Engineer: The target is a DUF433 domain-containing protein from a Gemmataceae bacterium, possibly just one domain of it.

Target: MPERVEYEYLKPKRGSSYRQLCVNGRIRAEILYRKTIGLEPQSPAEVAQDYGLPIEAVLEAIHYCEHNQEVLEADRAMESASIRAHGLDRWPHAPKDYRPDP

Starting nanobody: EVQLVESGGGLVQPGGSLRLSCAASGRTDYTAASGWFRQAPGKGRELVASILVYDGRTYYPDSVEGRFTISRDNAKRMVYLQMNSLRAEDTAVYYCAALVIDYSDKITTYWGQGTQVTVSS

Here is the predicted structure of the unmutated complex.
Amino acid sequence: MPERVEYEYLKPKRGSSYRQLCVNGRIRAEILYRKTIGLEPQSPAEVAQDYGLPIEAVLEAIHYCEHNQEVLEADRAMESASIRAHGLDRWPHAPKDYRPDP
Amino acid sequence: EVQLVESGGGLVQPGGSLRLSCAASGRTDYTAASGWFRQAPGKGRELVASILVYDGRTYYPDSVEGRFTISRDNAKRMVYLQMNSLRAEDTAVYYCAALVIDYSDKITTYWGQGTQVTVSS
Repeated sequence: MPERVEYEYLKPKRGSSYRQLCVNGRIRAEILYRKTIGLEPQSPAEVAQDYGLPIEAVLEAIHYCEHNQEVLEADRAMESASIRAHGLDRWPHAPKDYRPDP
Repeated sequence: EVQLVESGGGLVQPGGSLRLSCAASGRTDYTAASGWFRQAPGKGRELVASILVYDGRTYYPDSVEGRFTISRDNAKRMVYLQMNSLRAEDTAVYYCAALVIDYSDKITTYWGQGTQVTVSS
């Protein structure tokens, strides 16, 4: 049987095209993780406060993302392919809320 | 929700250059693509550049290809449009746009207020 890390907060999101796990089945783990990296990273505590989550949930999301980069890459590739297939990268679908300023 | 604020527009002579900036704030984490549109007086809105966040692929219509370059700085939450070899027909209000796919997979486009670019002899 494959070895798995037990997760308290991370669960599959029902009906989602994304493969990554989500905190409470809602917030994709990558979204929390990316707030903690880059040139102006937030601490896990700051991210937890911003999202109204226990810090343990944010730490779990970070750990998951660090150990499952291939899943994250597959999700982002799928997202980009979907955008290209629907022509959204050229915005041929008129944006629904576009308007020139009065 | 994402807020976008453009800057860097102005008056420039034909053949000149301008660099537009777009500062993003709010829930920028879900942004899947960024773009620049323009609208000349009496005309419809036109896409002039877009960039996919994940792979950095860009798109330009023939009218600006080779002259305009879109780029992103994710850490600063900035999107740029470098416009070179400007022509009178580039005169328009330029709008920054963000295509967002949220955690419920809903697609929404957010717009800035626009910045005027005028190319005149």

Where does the nanobody sit?

Analyst: Across helices and loops, from target Ile31 to the stretch around Arg84 and Trp91. Numbering is sequential along each chain. All structures and binding effects here are predicted, not measured.

Engineer: Is predicted binding better after the nanobody mutations S50T/Y103R, or not?

Analyst: Not. It's worse. Binder Ser50 and Tyr103 originally hydrogen-bond to the backbone at target Asp89 and Lys13. The variant has no reliable pose, so the cause is unclear.

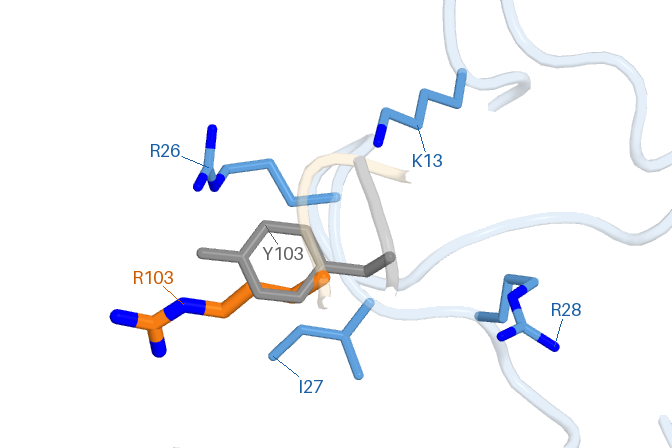
Y103R near target Lys13 and Arg28, with the old side chain gray, the new orange and target residues blue. Only one of the repeated predictions is pictured each time, with dashes for its possible hydrogen bonds; the discussion ignores those that don't recur across predictions.

Engineer: In what direction, if any, would A32R move predicted binding?

Analyst: Essentially none. In CDR1, alanine grazes target Glu79 and Ile83. Arginine packs against both and salt-bridges Glu79, but nearby target Arg28 may repel it, and binder Ser50 loses its contacts.

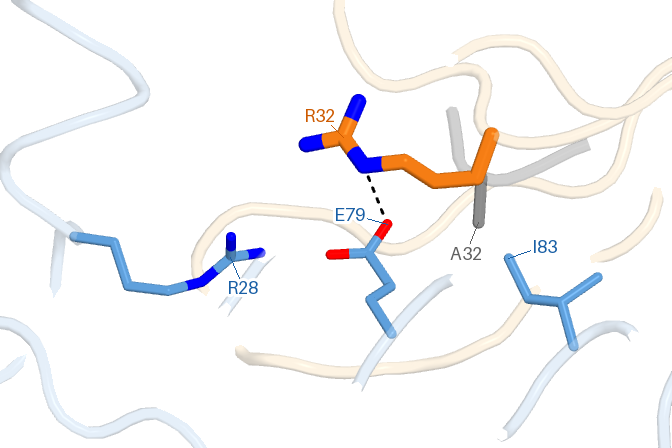
A32R beside target Arg28, Glu79 and Ile83.

Engineer: True or false: Y59V/I101R changes predicted binding very little.

Analyst: False; it deteriorates. In the incumbent, Tyr59 rests on target Arg90 and Ile101 on target Glu79. The variant's placement is too uncertain to blame either mutation.

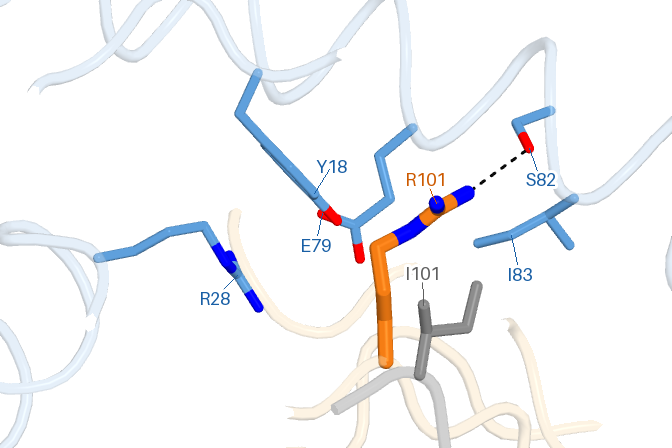
I101R near target Arg28 and Glu79.

Engineer: Does Y54Q/Y59Q retain less predicted affinity than the incumbent?

Analyst: No, about the same. In CDR2, Gln54 gives up tyrosine's packing on target Ala77, keeps Arg76 and hydrogen-bonds to Arg34. Gln59 trades target Arg90 for Leu88. Gains and losses may cancel.

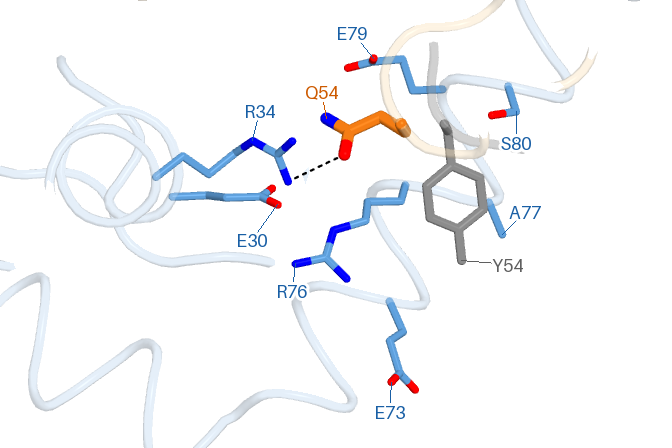
Y54Q near target Arg34, Arg76 and Ala77.

Engineer: Is R27F/T108N expected to bind better, or not?

Analyst: Far better, and it becomes the incumbent. Neither old residue has a steady contact, nor does Asn108, but CDR1's Phe27 packs against target Gln42 and Asp50. The ring is a plausible contributor, though the mutations aren't separated.

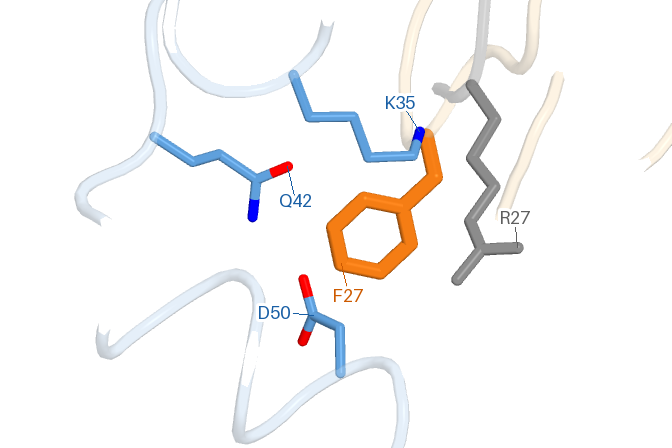
R27F near target Lys35, Gln42 and Asp50, with the old binder laid onto the new pose.

Engineer: Which way, if any, would Y59Q alone move predicted binding?

Analyst: Sharply downward. The side chain again leaves target Arg90 for Leu88, and now the pose shifts. The earlier pair tolerates this mutation, so tyrosine's value apparently depends on the surrounding design.

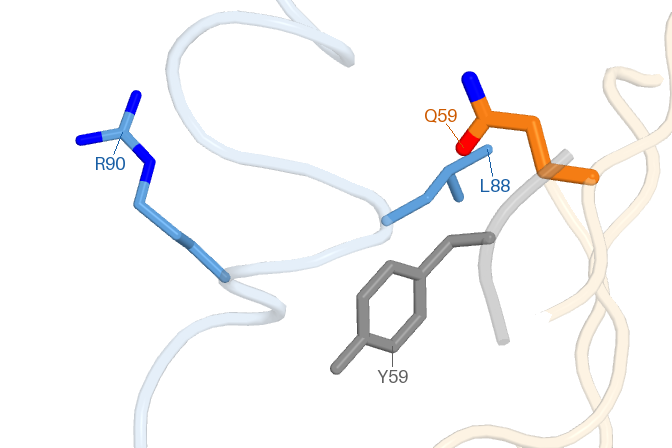
Y59Q beside target Leu88 and Arg90.

Engineer: True or false: D102E/S104R barely changes predicted binding.

Analyst: False; it deteriorates greatly, with no dependable pose. In the incumbent's CDR3, Asp102's backbone bonds to target Arg28, and Ser104 brushes target Lys13. Arginine might be repelled there, but that is conjecture.

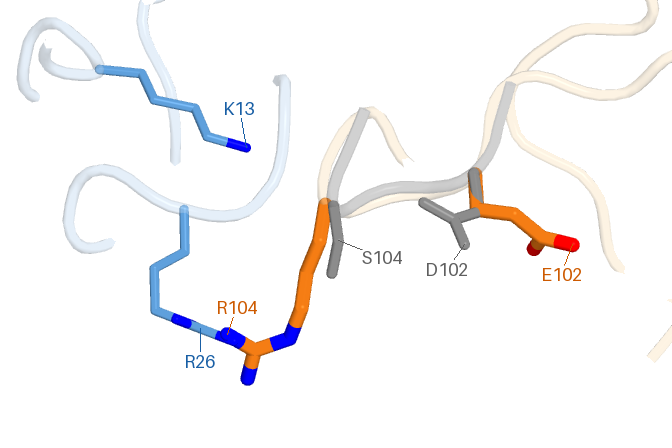
D102E/S104R near target Lys13 and Arg26, with the variant laid onto the earlier pose.

Engineer: Does S34L retain less predicted affinity?

Analyst: Yes, far less. CDR1's Ser34 hardly touches target Trp91, and the leucine variant has no trustworthy placement. The contacts don't explain the loss.

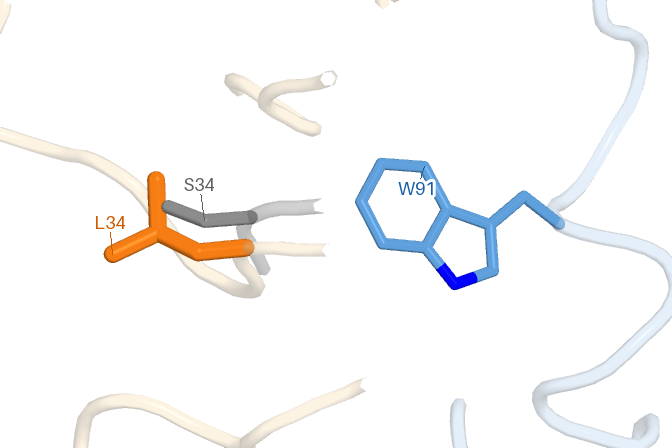
S34L beside target Trp91.

Engineer: Is predicted binding better after F27R/Y54R, or not?

Analyst: Not. It's much worse, and the pose is uncertain. Two packing rings go: Phe27, and Tyr54, which now lies along the target helix from Glu73 to Ser80, hydrogen-bonding to Glu73. Either loss could matter.

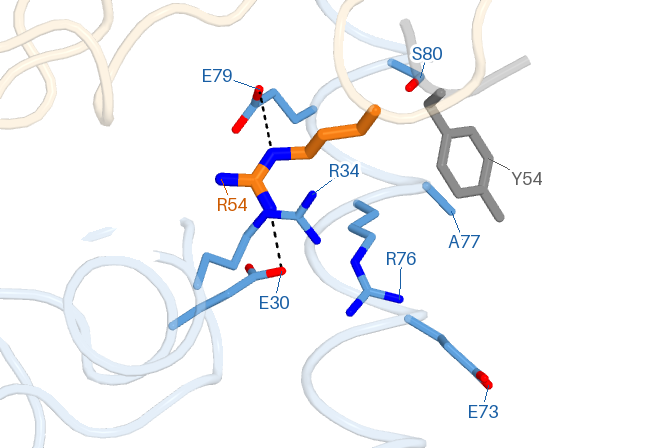
Y54R near target Glu73, Arg76 and Ser80.

Engineer: Where, if anywhere, would Y30L/S50G move predicted binding?

Analyst: Downward. Tyr30 packs on target Arg76 and Glu79, whereas leucine meets target Ile31 in a shifted pose. Glycine lacks Ser50's hydroxyl and loses the bond to target Asp89. Both may contribute.

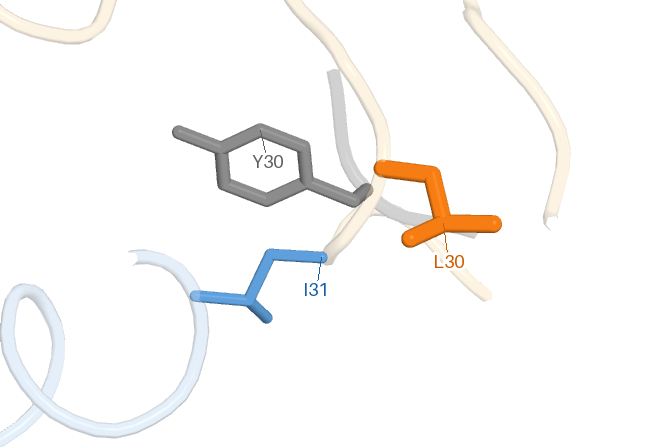
Y30L beside target Ile31, with the old binder laid onto the new pose.

Engineer: True or false: R57Y/I101V leaves predicted binding much as it is.

Analyst: False; it improves, so both carry forward. Tyr57 keeps arginine's packing on target Arg84 without the like charge, which probably helps. Val101 preserves isoleucine's contacts with target Arg28 and Glu79. Neither is tested alone.

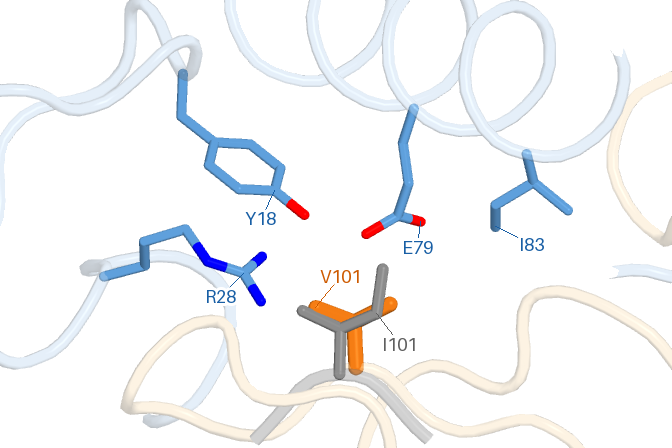
I101V near target Arg28 and Glu79.

Engineer: Does D29F/S34W retain less predicted affinity?

Analyst: No, roughly the same. Phe29 keeps aspartate's packing on target Ile31 but forfeits its salt bridge to Lys35, which binder Thr28 now contacts. Trp34, like serine, only skims target Trp91, so bulk alone seems not to explain S34L.

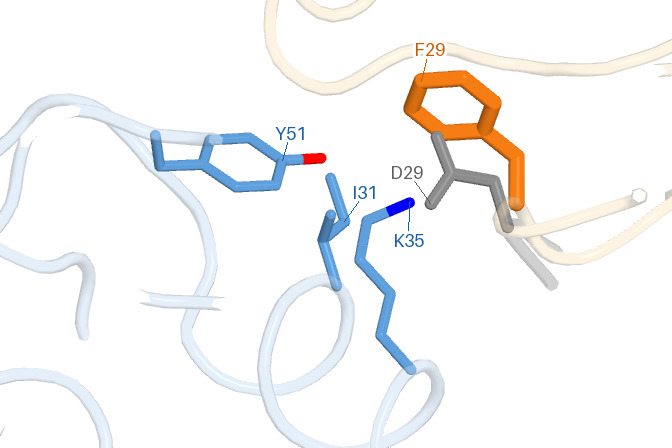
D29F near target Ile31, Lys35 and Tyr51.

Engineer: Is A33M/L52R predicted to bind better, or not?

Analyst: Not. It's far worse. Ala33 barely reaches target Asp89 and Trp91, while methionine packs on Ile83. Arg52 loses leucine's packing on target Arg84 and Asp89, only grazing Ser80. The pose shifts, perhaps to accommodate the longer side chains.

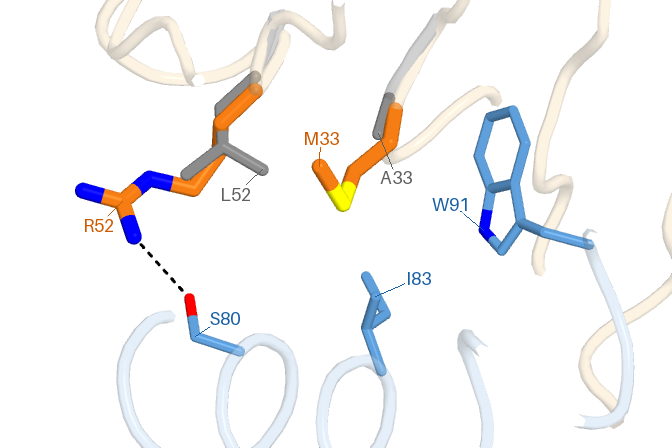
A33M/L52R near target Ser80, Ile83 and Trp91, with the old binder laid onto the new pose.

Engineer: In what direction, if any, would Y103W move predicted binding?

Analyst: Upward, making it the incumbent. Tryptophan keeps tyrosine's packing on target Ile27 and Tyr51, though not Ile31. Its broader ring may seat the nanobody better: binder Asp29 gains a hydrogen bond to target Arg34, and framework Gln39 and Arg45 engage target Lys96.

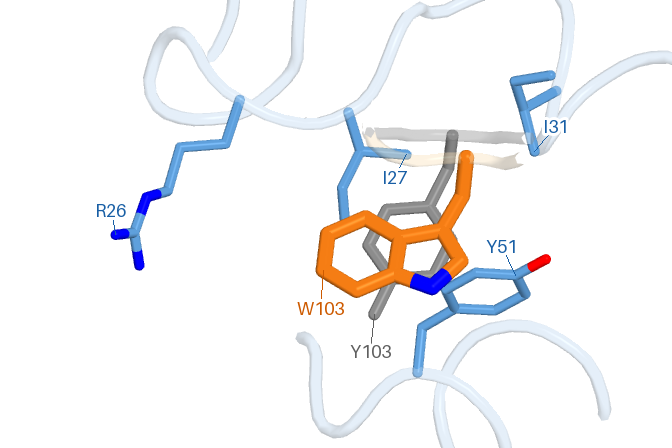
Y103W near target Ile27, Ile31 and Tyr51.

Engineer: True or false: F27Y/Y59R has little effect on predicted binding.

Analyst: False; it falls steeply. Phe27 now packs on target Lys35, which tyrosine scarcely reaches. Arg59 loses tyrosine's packing and hydrogen bond with target Arg90, possibly through repulsion. Their shares can't be separated.

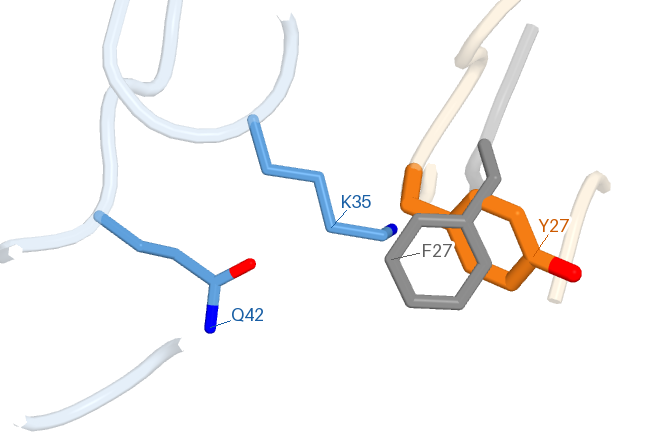
F27Y near target Lys35 and Gln42.

Engineer: Does A33T/I107V retain less predicted affinity?

Analyst: Yes, much less. Thr33 packs on target Asp89 and Trp91, which alanine merely grazes, while Val107 loses isoleucine's faint touch on target Leu88. Contacts with target Arg34, Ile83 and Lys96 disappear elsewhere, perhaps outweighing the added packing.

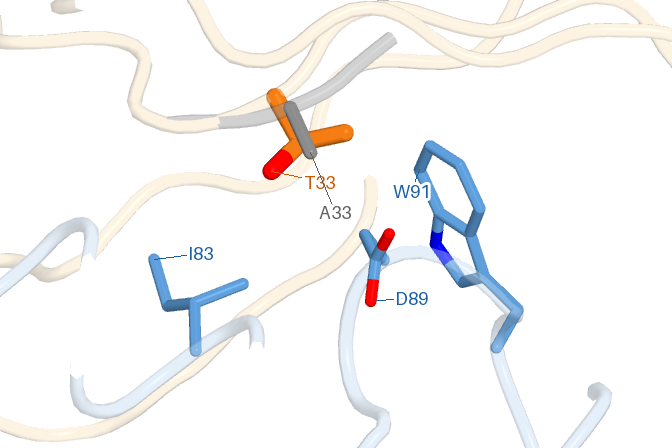
A33T near target Asp89 and Trp91.

Engineer: Is predicted binding better after L52F, or not?

Analyst: Not. It's far worse. The ring keeps target Arg84 and trades Asp89 for Ile83 and Leu88, but the pose shifts and the framework's bonds to target Lys96 break. Leucine seems the better fit.

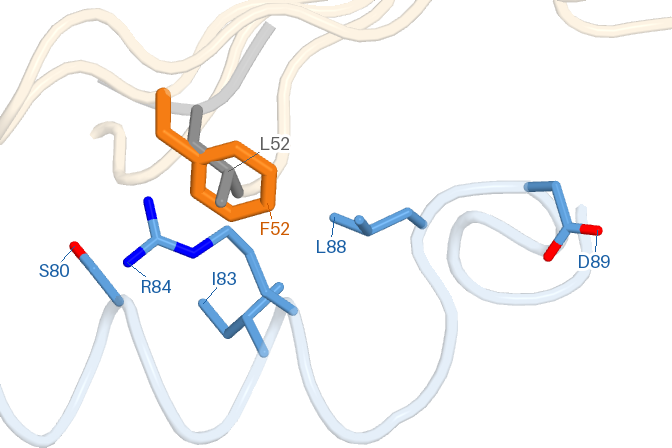
L52F among target Ile83, Arg84, Leu88 and Asp89.

Engineer: Which way, if any, would T109I move predicted binding?

Analyst: Steeply downward. CDR3's Thr109 packs on target Trp91 and hydrogen-bonds to it; isoleucine only packs. Distant bonds to target Ile31 and Lys96 also go, suggesting the hydroxyl helps position the nanobody.

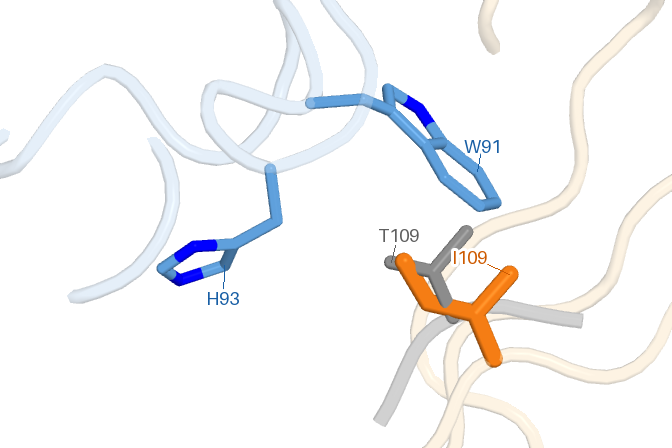
T109I near target Trp91 and His93.

Engineer: True or false: Y57E changes predicted binding very little.

Analyst: False; it deteriorates. Glutamate keeps the packing on target Arg84 and adds a salt bridge, yet framework contacts with target Lys96 and Tyr98 are lost. A neutral ring apparently suits this spot better than either charge.

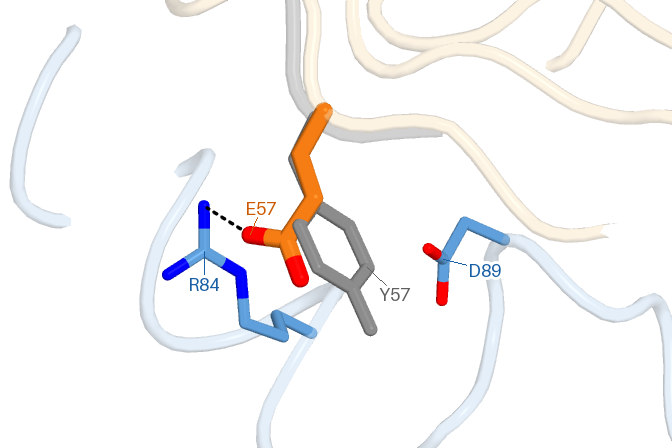
Y57E near target Arg84 and Asp89.

Engineer: Which design is best overall?

Analyst: R27F/R57Y/I101V/Y103W/T108N, predicted to bind far better than the start, with moderate confidence in its interface.

Final nanobody: EVQLVESGGGLVQPGGSLRLSCAASGFTDYTAASGWFRQAPGKGRELVASILVYDGYTYYPDSVEGRFTISRDNAKRMVYLQMNSLRAEDTAVYYCAALVVDWSDKINTYWGQGTQVTVSS

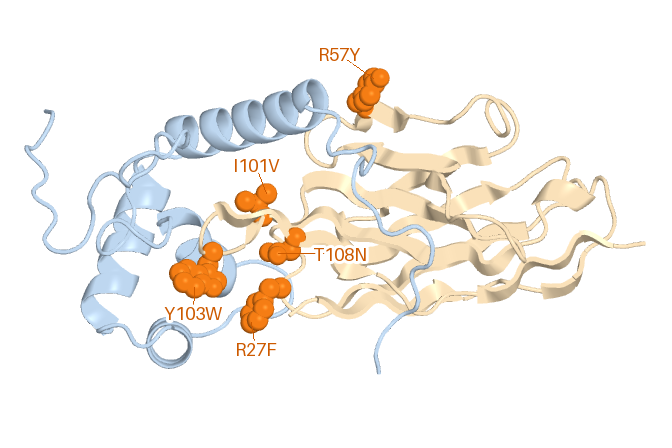
The final complex, with the target pale blue, the binder pale orange and side chains differing from the start as orange spheres.

Engineer: What does this target want from a binder?

Analyst: The predictions favor aromatic rings against the target's long charged side chains: binder Phe27 and Tyr30 at Lys35, Tyr54 at Glu73 and Arg76, Tyr57 at Arg84, and Tyr59 at Arg90. Binder Trp103 suits the nonpolar patch of target Ile27 and Tyr51.

They favor keeping binder Leu52 against target Arg84 and Asp89, and small hydroxyl side chains at Ser50 and Thr109, bonded to target Asp89 and Trp91. The framework shares the interface: binder Phe37 and Leu47 pack on target Trp91, while Gln39 and Arg45 hold Lys96.

They disfavor enlarging binder position 52, and probably 33, or putting leucine at 34. No variant that introduces arginine improves on its incumbent, and an added salt bridge or extra packing is no predicted gain when contacts elsewhere give way.